Designing a minibinder for a YebG family protein from Sedimenticola

The surface that the binder covers on this target, a YebG family protein from Sedimenticola, has two parts: a strand whose backbone is open to hydrogen bonding, and a neighbouring helix rich in charged side chains. The binder is a 64-residue minibinder. Nothing here is measured in a lab; structures and outcomes alike are computed predictions.

Target sequence: MAVIAMWKCDRDNSMFENRKEADAHDRMLELGEHFSRLLEQVIPEVDEHSAEEFGLVLARNKELIIQACKGRPEVMSDIELQDKKVTQLTASR

Starting binder sequence: DERRRNRRKFQLVIIIDDDDDDDEESSSSSGVRTYNVWYDSELDIIYDENDEPVSDPSEILRRA

Here is the predicted structure of the unmutated complex.
Amino acid sequence: MAVIAMWKCDRDNSMFENRKEADAHDRMLELGEHFSRLLEQVIPEVDEHSAEEFGLVLARNKELIIQACKGRPEVMSDIELQDKKVTQLTASR
Amino acid sequence: DERRRNRRKFQLVIIIDDDDDDDEESSSSSGVRTYNVWYDSELDIIYDENDEPVSDPSEILRRA
């Protein structure tokens, strides 16, 4: 009889074979919630879904953000967005 | 201290492999059990609901 143990993260019900992977994922989700909460505090009229999505983008890319904070702000351009905006035709830099 | 409570709650889903055909005792999902666990990533220690360390996930079955 074999036993397989999976680690389930309560925040999004994701499952992992490795406890360290589950922990890292949960930390990422928690960080994203804090980013989202901060955005809602700064811009009270932002809708909850938009704040959540922004927070997750930041949390997924925390290593790049840390590098930017350490004096390489240009690496922020490497952040990968899940939501692709195709309206970039007008060069609004 | 409160900062020593650096534990994260997970659910440990234990899947029991029934690799033969005698699975007649299908009481409560004979293949799946779920337990609450708390993981301290700094110490790499898993705790059960009684705040007792668990050396490996299968030990949870014995304590239920």
């Amino acid at each position: 009889m074999a036993v397989i143990a999976m680690w389930k993260c309560d925040r999004d019900n994701s499952m992992f074979e490795n406890r360290k992977e589950a922990d890292a994922h949960d930390r990422m989700l928690e960080l994203g919630e804090h980013f989202s909460r901060l955005l809602e505090q700064v811009i009270p009229e932002v809708d909850e879904h938009s704040a959540e999505e922004f927070g997750l983008v930041l949390a997924r890319n925390k290593e790049l953000i840390i590098q930017a904070c350490k004096g390489r702000p240009e690496v922020m351009s490497d952040i990968e967005l899940q939501d692709k905006k195709v309206t970039q035709l007008t060069a609004s830099r | 201290d409160e900062r020593r409570r650096n534990r994260r709650k997970f659910q440990l889903v234990i899947i029991i492999d029934d690799d033969d055909d005698d699975d007649e005792e299908s009481s409560s999902s004979s293949g799946v059990r779920t337990y609450n666990v708390w993981y301290d990533s700094e110490l790499d220690i898993i705790y059960d609901e009684n705040d007792e360390p668990v050396s490996d996930p299968s030990e949870i079955l014995r304590r239920a």

The binder's first strand pairs with the target's backbone at Ile4, Met6 and Lys8. Several binder side chains gather around target Trp7, while others meet the target helix from Arg19 to Glu30. Each candidate mutates the running best, initially the starting design, and every mutated residue belongs to the binder.

Problem: What comes of lysine in place of Arg8 and threonine in place of Val13, both on the first strand? Arg8 forms salt bridges with target Asp23, Asp26 and Glu30, and Val13 rests against target Lys8 and Met15.

Solution: The candidate scores far below the start. Lysine misses the bridge to Asp23, and threonine keeps its backbone bond but loses both side-chain contacts. Either lysine's smaller charged group or threonine's polarity could be responsible.

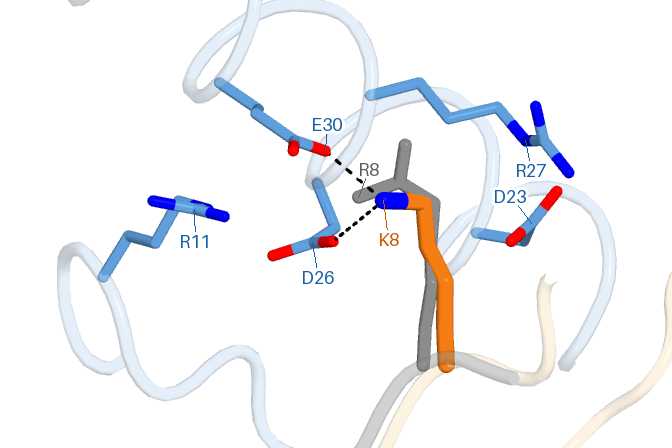
Lysine (orange) in place of Arg8 (gray), with target Arg11, Asp23, Asp26, Arg27 and Glu30 (blue). Only one of the repeated predictions is pictured each time, with dashes for its possible hydrogen bonds; the text counts only contacts that most of the models share.

Problem: How does the binder fare with arginine in place of Lys9, tyrosine in place of Phe10 and histidine in place of Leu12? Lys9 pairs with target Asp10, Phe10 lies between target Trp7 and the helix, and Leu12 also touches Trp7.

Solution: The combination is predicted to be very harmful, and no reliable pose emerges. Added polarity around Trp7 may disrupt a hydrophobic cluster.

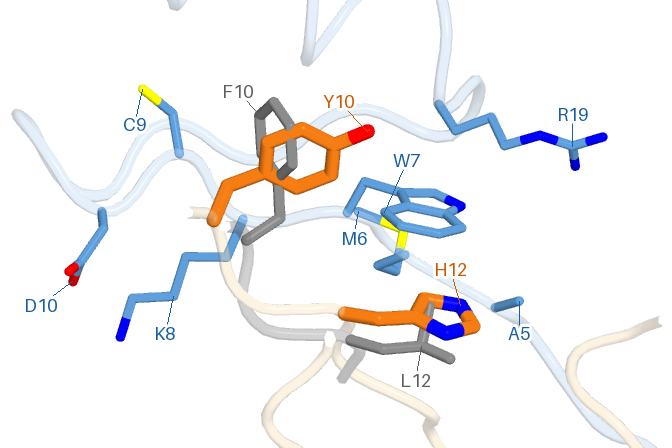
Tyrosine in place of Phe10 and histidine in place of Leu12, near target Ala5 through Asp10 and Arg19.

Problem: What about isoleucine in place of Val13, leucine in place of Ile14 and tyrosine in place of Ile15? Val13 touches target Lys8 and Met15, Ile14 only grazes the target strand, and Ile15 bonds to the backbone of target Ile4.

Solution: This candidate is superior by the score and becomes the running best. Ile13 retains valine's contacts, Leu14 settles against target Val3 and Ala5, and Tyr15 covers target Met6 and Met15. Binder Ser41 also gains a hydrogen bond to target Asp23. Fuller hydrophobic packing probably helps, though no single mutation can take the credit.

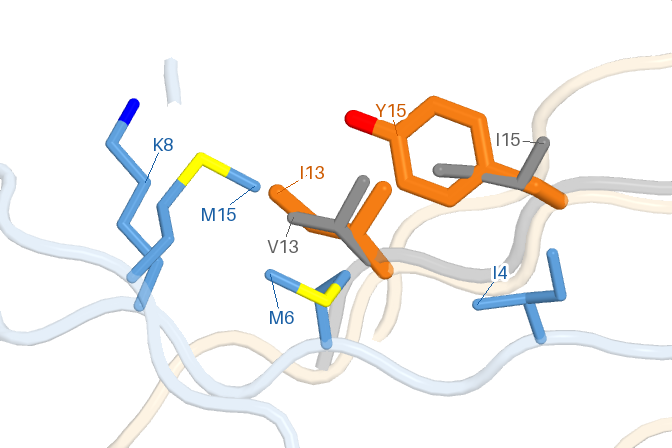
Isoleucine in place of Val13 and tyrosine in place of Ile15, with target Ile4, Met6, Lys8 and Met15.

Problem: What follows from glutamine in place of both Ile13 and Tyr39? Ile13 contacts target Lys8 and Met15, while Tyr39, on the second strand, leans on target Arg19 and Asp23.

Solution: The pair is expected to hurt greatly. The glutamines give up the contacts with Lys8 and Arg19, binder Phe10 leaves target Trp7, and binder Ser41 loses its side-chain hydrogen bonds. Flexible amides seem poor substitutes for these packing surfaces.

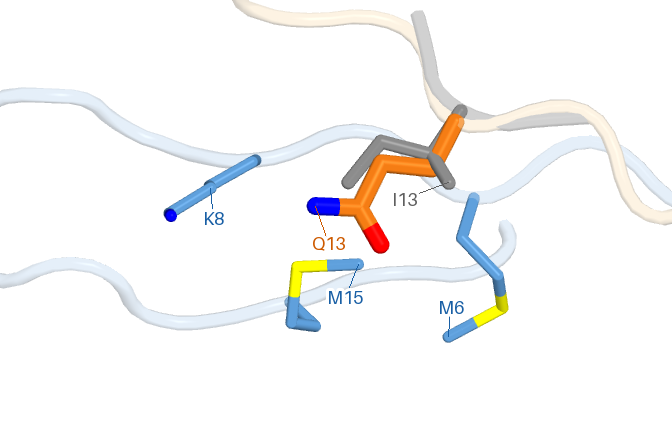
Glutamine in place of Ile13, with target Met6, Lys8 and Met15.

Problem: What is the effect of valine in place of Leu14 and arginine in place of both Tyr39 and Asp44? Leu14 touches target Val3 and Ala5. Tyr39 lies against target Arg19, with which Asp44, on the third strand, forms a salt bridge.

Solution: The set is computed to be strongly unfavorable, and the binder cannot be placed with confidence. Two new positive charges near Arg19 plausibly turn attraction into repulsion.

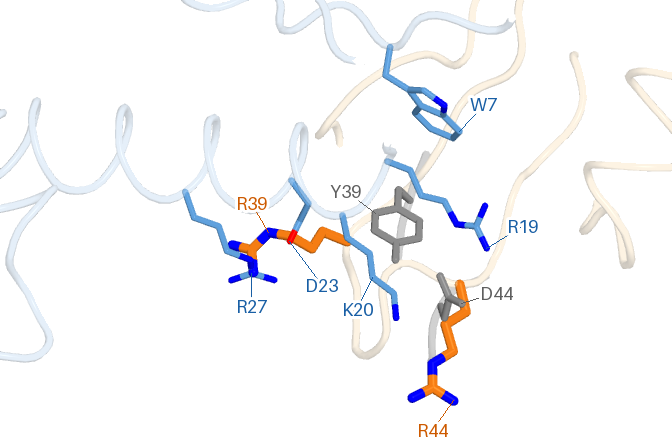
Arginine in place of Tyr39 and Asp44, laid onto the earlier pose, with target Trp7, Arg19, Lys20, Asp23 and Arg27.

Problem: How do isoleucine in place of Phe10, lysine in place of Ile13 and threonine in place of Ile46 perform? Phe10 touches target Trp7, Ala22, Asp23 and Asp26; Ile13, target Lys8 and Met15; and third-strand Ile46, target Trp7 and Arg19.

Solution: They score below the running best. Ile10 falls short of Asp26, Lys13 sits near the like-charged Lys8, and Thr46 trades its packing for a hydrogen bond to Arg19. Binder Asp44 switches from target Arg19 to Lys20. Thinner packing and repulsion may both contribute.

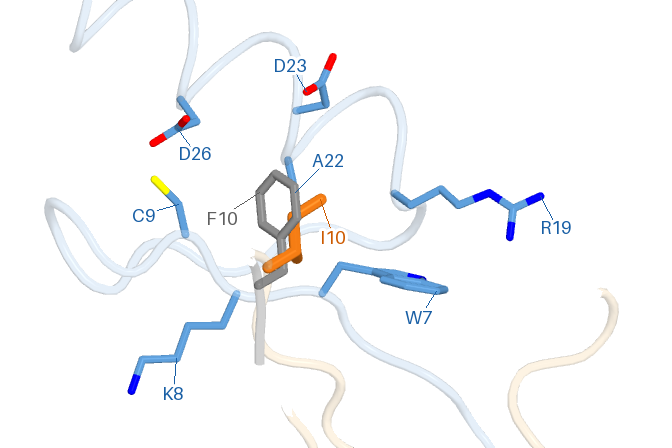
Isoleucine in place of Phe10, with target residues including Trp7, Ala22, Asp23 and Asp26.

Problem: What happens with methionine in place of Arg8 and phenylalanine in place of Leu12? Arg8 bridges three acidic residues on the target helix, and Leu12 adjoins target Trp7.

Solution: The result is far inferior by the score, with no dependable pose. Methionine cannot form salt bridges, and the larger phenylalanine might crowd Trp7.

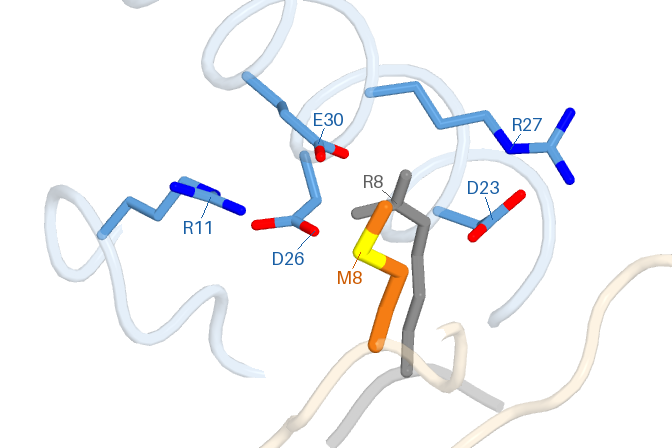
Methionine in place of Arg8, with target Arg11, Asp23, Asp26, Arg27 and Glu30.

Problem: What of proline in place of Leu14, threonine in place of Asp17 and aspartate in place of Ser41? Leu14 covers target Val3 and Ala5. In the binder's loops, Asp17 bonds to the backbone of target Ala2, and Ser41 hydrogen-bonds to target Asp23 and Arg27.

Solution: These mutations are predicted to be harmful. Thr17 adds contact with target Ile4, but Pro14 hardly reaches the target, and Asp41 bridges to Arg27 while approaching the like-charged Asp23. Proline's poor fit in a strand is one likely cost.

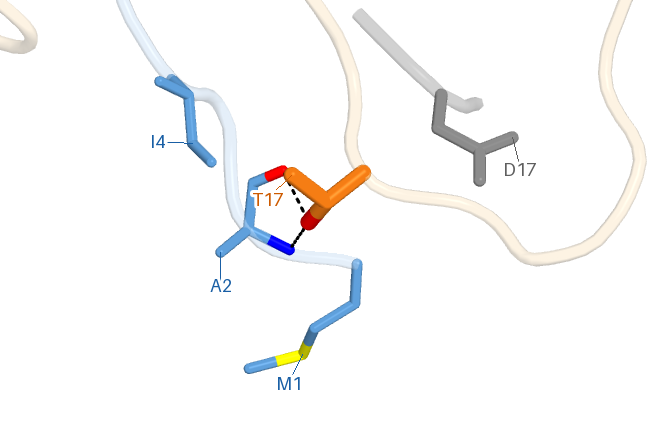
Threonine in place of Asp17, with the old binder laid onto the new pose, near target Met1, Ala2 and Ile4.

Problem: How about arginine in place of Lys9 and glutamate in place of Asp18? Lys9 forms a salt bridge with target Asp10, and loop residue Asp18 just brushes target Met1.

Solution: The candidate scores about level with the running best and is not kept. Arg9 preserves the bridge, and Glu18 makes no lasting contact. Either positive side chain seems adequate at position 9, which points to positions 10 and 12 in the earlier candidate carrying Arg9.

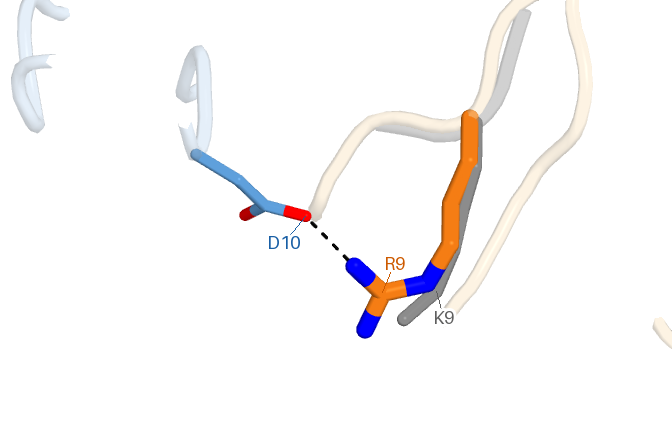
Arginine in place of Lys9, with target Asp10.

Problem: What results from tryptophan in place of Tyr39 and lysine in place of Asp44? Tyr39 rests on target Arg19 and Asp23, and Asp44 pairs with that same arginine.

Solution: Together they are computed to be unfavorable. Trp39 keeps both contacts and adds a hydrogen bond to Asp23, but Lys44 finds no steady partner, and binder Phe10 parts from target Trp7. The lost salt bridge is a plausible cause, as is the bulkier ring.

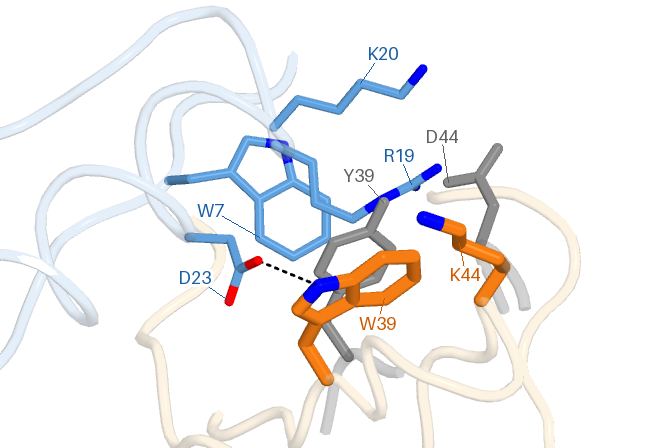
Tryptophan in place of Tyr39 and lysine in place of Asp44, with target Trp7, Arg19, Lys20 and Asp23.

Problem: What do proline in place of Glu2 and alanine in place of Ser41 do? Glu2, in the first helix, has no stable target contact, while Ser41 hydrogen-bonds to target Asp23 and Arg27.

Solution: They are predicted to be helpful, and both enter the running best. Ala41 simply nestles against Asp23, suggesting that serine's hydrogen bonds are dispensable. Pro2 stays off the interface, and the contacts do not clearly explain the gain.

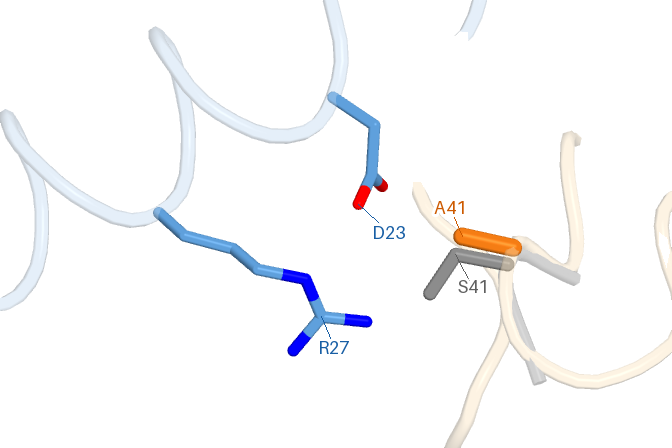
Alanine in place of Ser41, with target Asp23 and Arg27.

Problem: How does the design respond to methionine in place of Asp17 and tryptophan in place of Asp18? Asp17 shares a backbone hydrogen bond with target Ala2, and Asp18 skims target Met1.

Solution: The mutations are predicted to be harmless but bring no gain, so neither is retained. Met17 keeps the backbone bond, and Trp18 lies against Met1. Side chains at this edge appear to matter little.

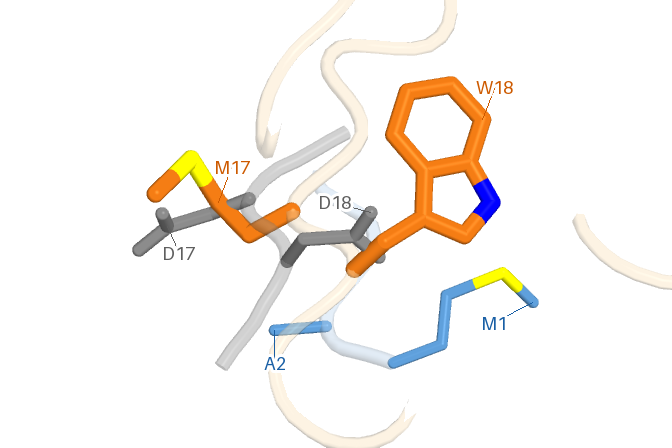
Methionine in place of Asp17 and tryptophan in place of Asp18, with target Met1 and Ala2.

Problem: What comes of histidine in place of Leu14 and glycine in place of Ala41? Leu14 meets target Val3 and Ala5, and Ala41 meets target Asp23.

Solution: This candidate is inferior by the score. His14 holds only Val3, Gly41 scarcely reaches the helix, and binder Ile13 loses target Met15. Both mutations remove nonpolar contact, which probably accounts for the decline.

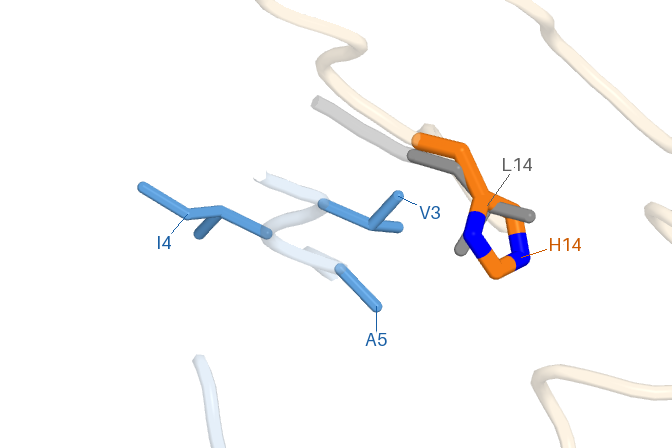
Histidine in place of Leu14, with target Val3, Ile4 and Ala5.

Problem: What about alanine in place of both Val54 and Asp56? They sit on the fourth strand and the following loop, and neither touches the target consistently.

Solution: The candidate scores above the running best and replaces it. Ala54 remains off the interface, and Ala56 only grazes target Arg19. Elsewhere, binder Tyr39 reaches target Trp7, and backbone hydrogen bonds link binder Ala41 to target Lys20 and binder Ser55 to Arg19, although binder Ile46 leaves Arg19. The benefit may be indirect, through a shift in how the binder sits.

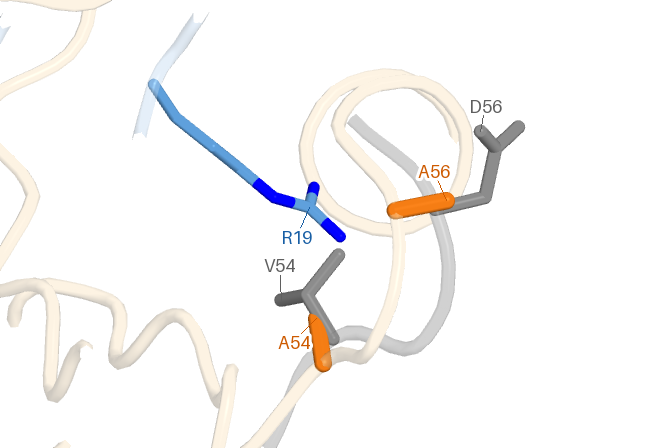
Alanine in place of Val54 and Asp56, with target Arg19.

Problem: How do methionine in place of Gln11, glutamate in place of Asp44 and threonine in place of Pro57 fare? Gln11 pairs with the backbone of target Lys8, Asp44 bridges to target Arg19, and Pro57, in the second helix, touches target Ala5.

Solution: They are expected to hurt. Met11 preserves glutamine's contacts, but Glu44 loses the salt bridge and Thr57 shifts to target Trp7. Length as well as charge may matter at position 44, though that mutation is not tested alone.

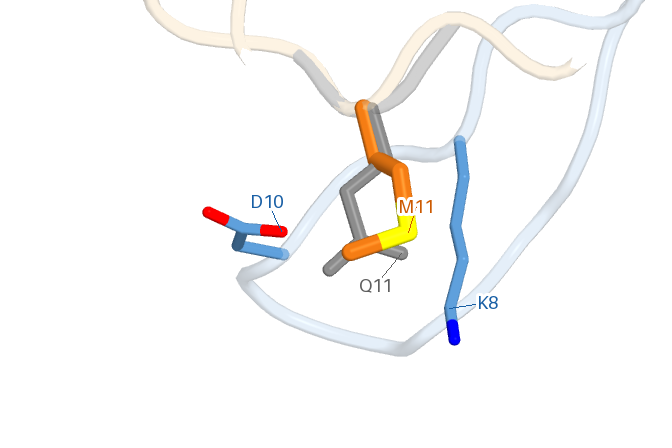
Methionine in place of Gln11, with target Lys8 and Asp10.

Problem: What follows from glutamate in place of Ile13 and arginine in place of Tyr39? Ile13 lies against target Lys8 and Met15, and Tyr39 now contacts target Trp7, Arg19 and Asp23.

Solution: The design scores far below the running best and has no trustworthy pose. Charges probably suit neither packing site, even with Lys8 nearby to attract the glutamate.

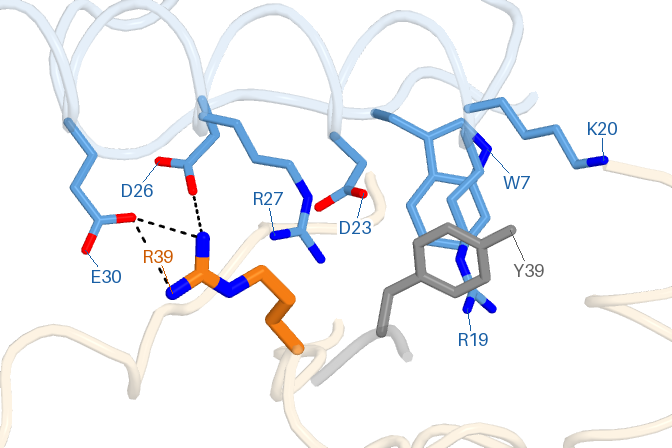
Arginine in place of Tyr39, with target residues including Trp7, Arg19 and Asp23.

Problem: What is the effect of tryptophan in place of Gln11 and glutamate in place of Tyr39? Gln11 runs alongside target Lys8, and Tyr39 spans target Trp7 and the helix.

Solution: This pair is computed to be highly unfavorable, leaving the binder's placement uncertain. Glutamate removes an aromatic ring and could repel target Asp23, though tryptophan's bulk may also interfere.

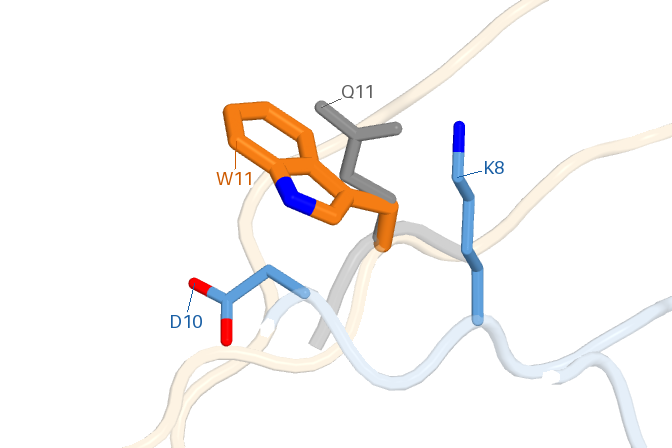
Tryptophan in place of Gln11, with target Lys8 and Asp10.

Problem: What happens with isoleucine in place of both Leu14 and Tyr15? Leu14 touches target Val3 and Ala5, while Tyr15 covers target Met6 and bonds to the backbone of target Ile4.

Solution: The score is essentially unchanged, and the running best stands. Side-chain packing thins at both positions, but the backbone bond survives. Isoleucine, hydrophobic and well suited to strands, seems sufficient here.

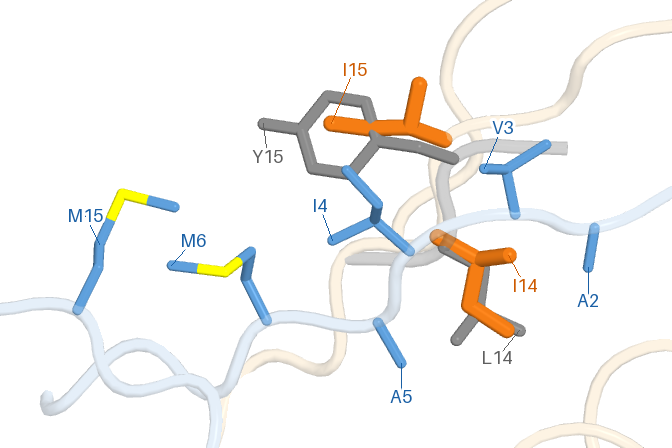
Isoleucine in place of Leu14 and Tyr15, with target Ala2 through Met6 and Met15.

Problem: How about valine in place of Ile13 and isoleucine in place of Tyr15? Their present side chains rest on target Lys8 and Met15, and on target Met6, respectively.

Solution: The exchange is predicted to be harmless, with no advantage, and is not adopted. Both backbone bonds persist and Val13 still touches Met15, though packing with Lys8 and Met6 is lost. In this design, strand pairing may count for more than the exact size of these side chains.

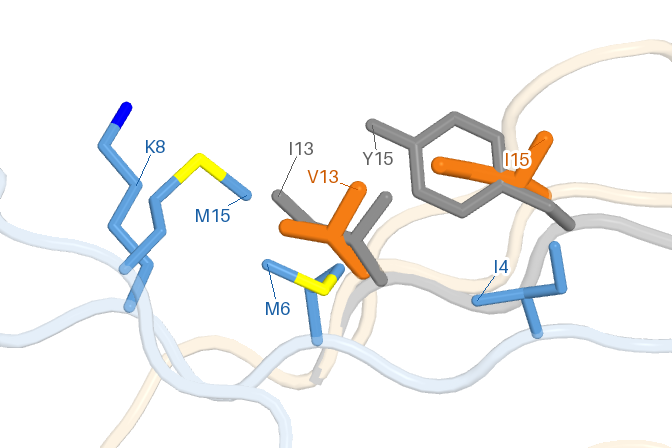
Valine in place of Ile13 and isoleucine in place of Tyr15, with target Ile4, Met6, Lys8 and Met15.

The best design overall carries the new residues Pro2, Ile13, Leu14, Tyr15, Ala41, Ala54 and Ala56. It scores far above the start, and its interface is predicted with confidence.

Final binder sequence: DPRRRNRRKFQLILYIDDDDDDDEESSSSSGVRTYNVWYDAELDIIYDENDEPASAPSEILRRA

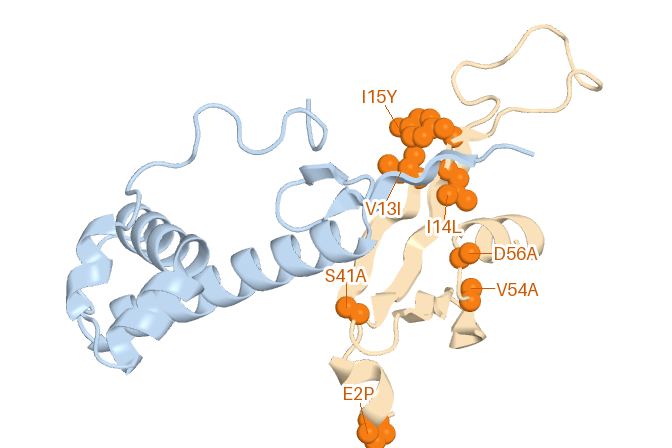
The whole final complex, with the target pale blue, the binder pale orange and side chains that differ from the start as orange spheres.

For this target, the predictions favor a binder whose backbone at positions 11, 13, 15 and 17 pairs with target Lys8, Met6, Ile4 and Ala2. Along that stretch they favor isoleucine or valine at binder position 13, leucine or isoleucine at 14, and tyrosine or isoleucine at 15, while the side chains at 17 and 18 can vary. Binder Phe10, Leu12, Val37, Tyr39 and Ile46 give target Trp7 aromatic and aliphatic surroundings. Matched charges complete the modelled interface: binder Arg8 faces target Asp23, Asp26 and Glu30, lysine or arginine at 9 faces target Asp10, and binder Asp44 faces target Arg19. Alanine appears to suit binder positions 41, 54 and 56.

Because the mutations come in groups, the lesson for any one position is an inference. Still, the predictions favor avoiding polar or charged side chains at binder position 13, proline or histidine at 14, added polarity at 10 and 12, and aspartate or glycine at 41. They also favor keeping Arg8, Tyr39 and Asp44, since every candidate that replaces one of them scores below its running best.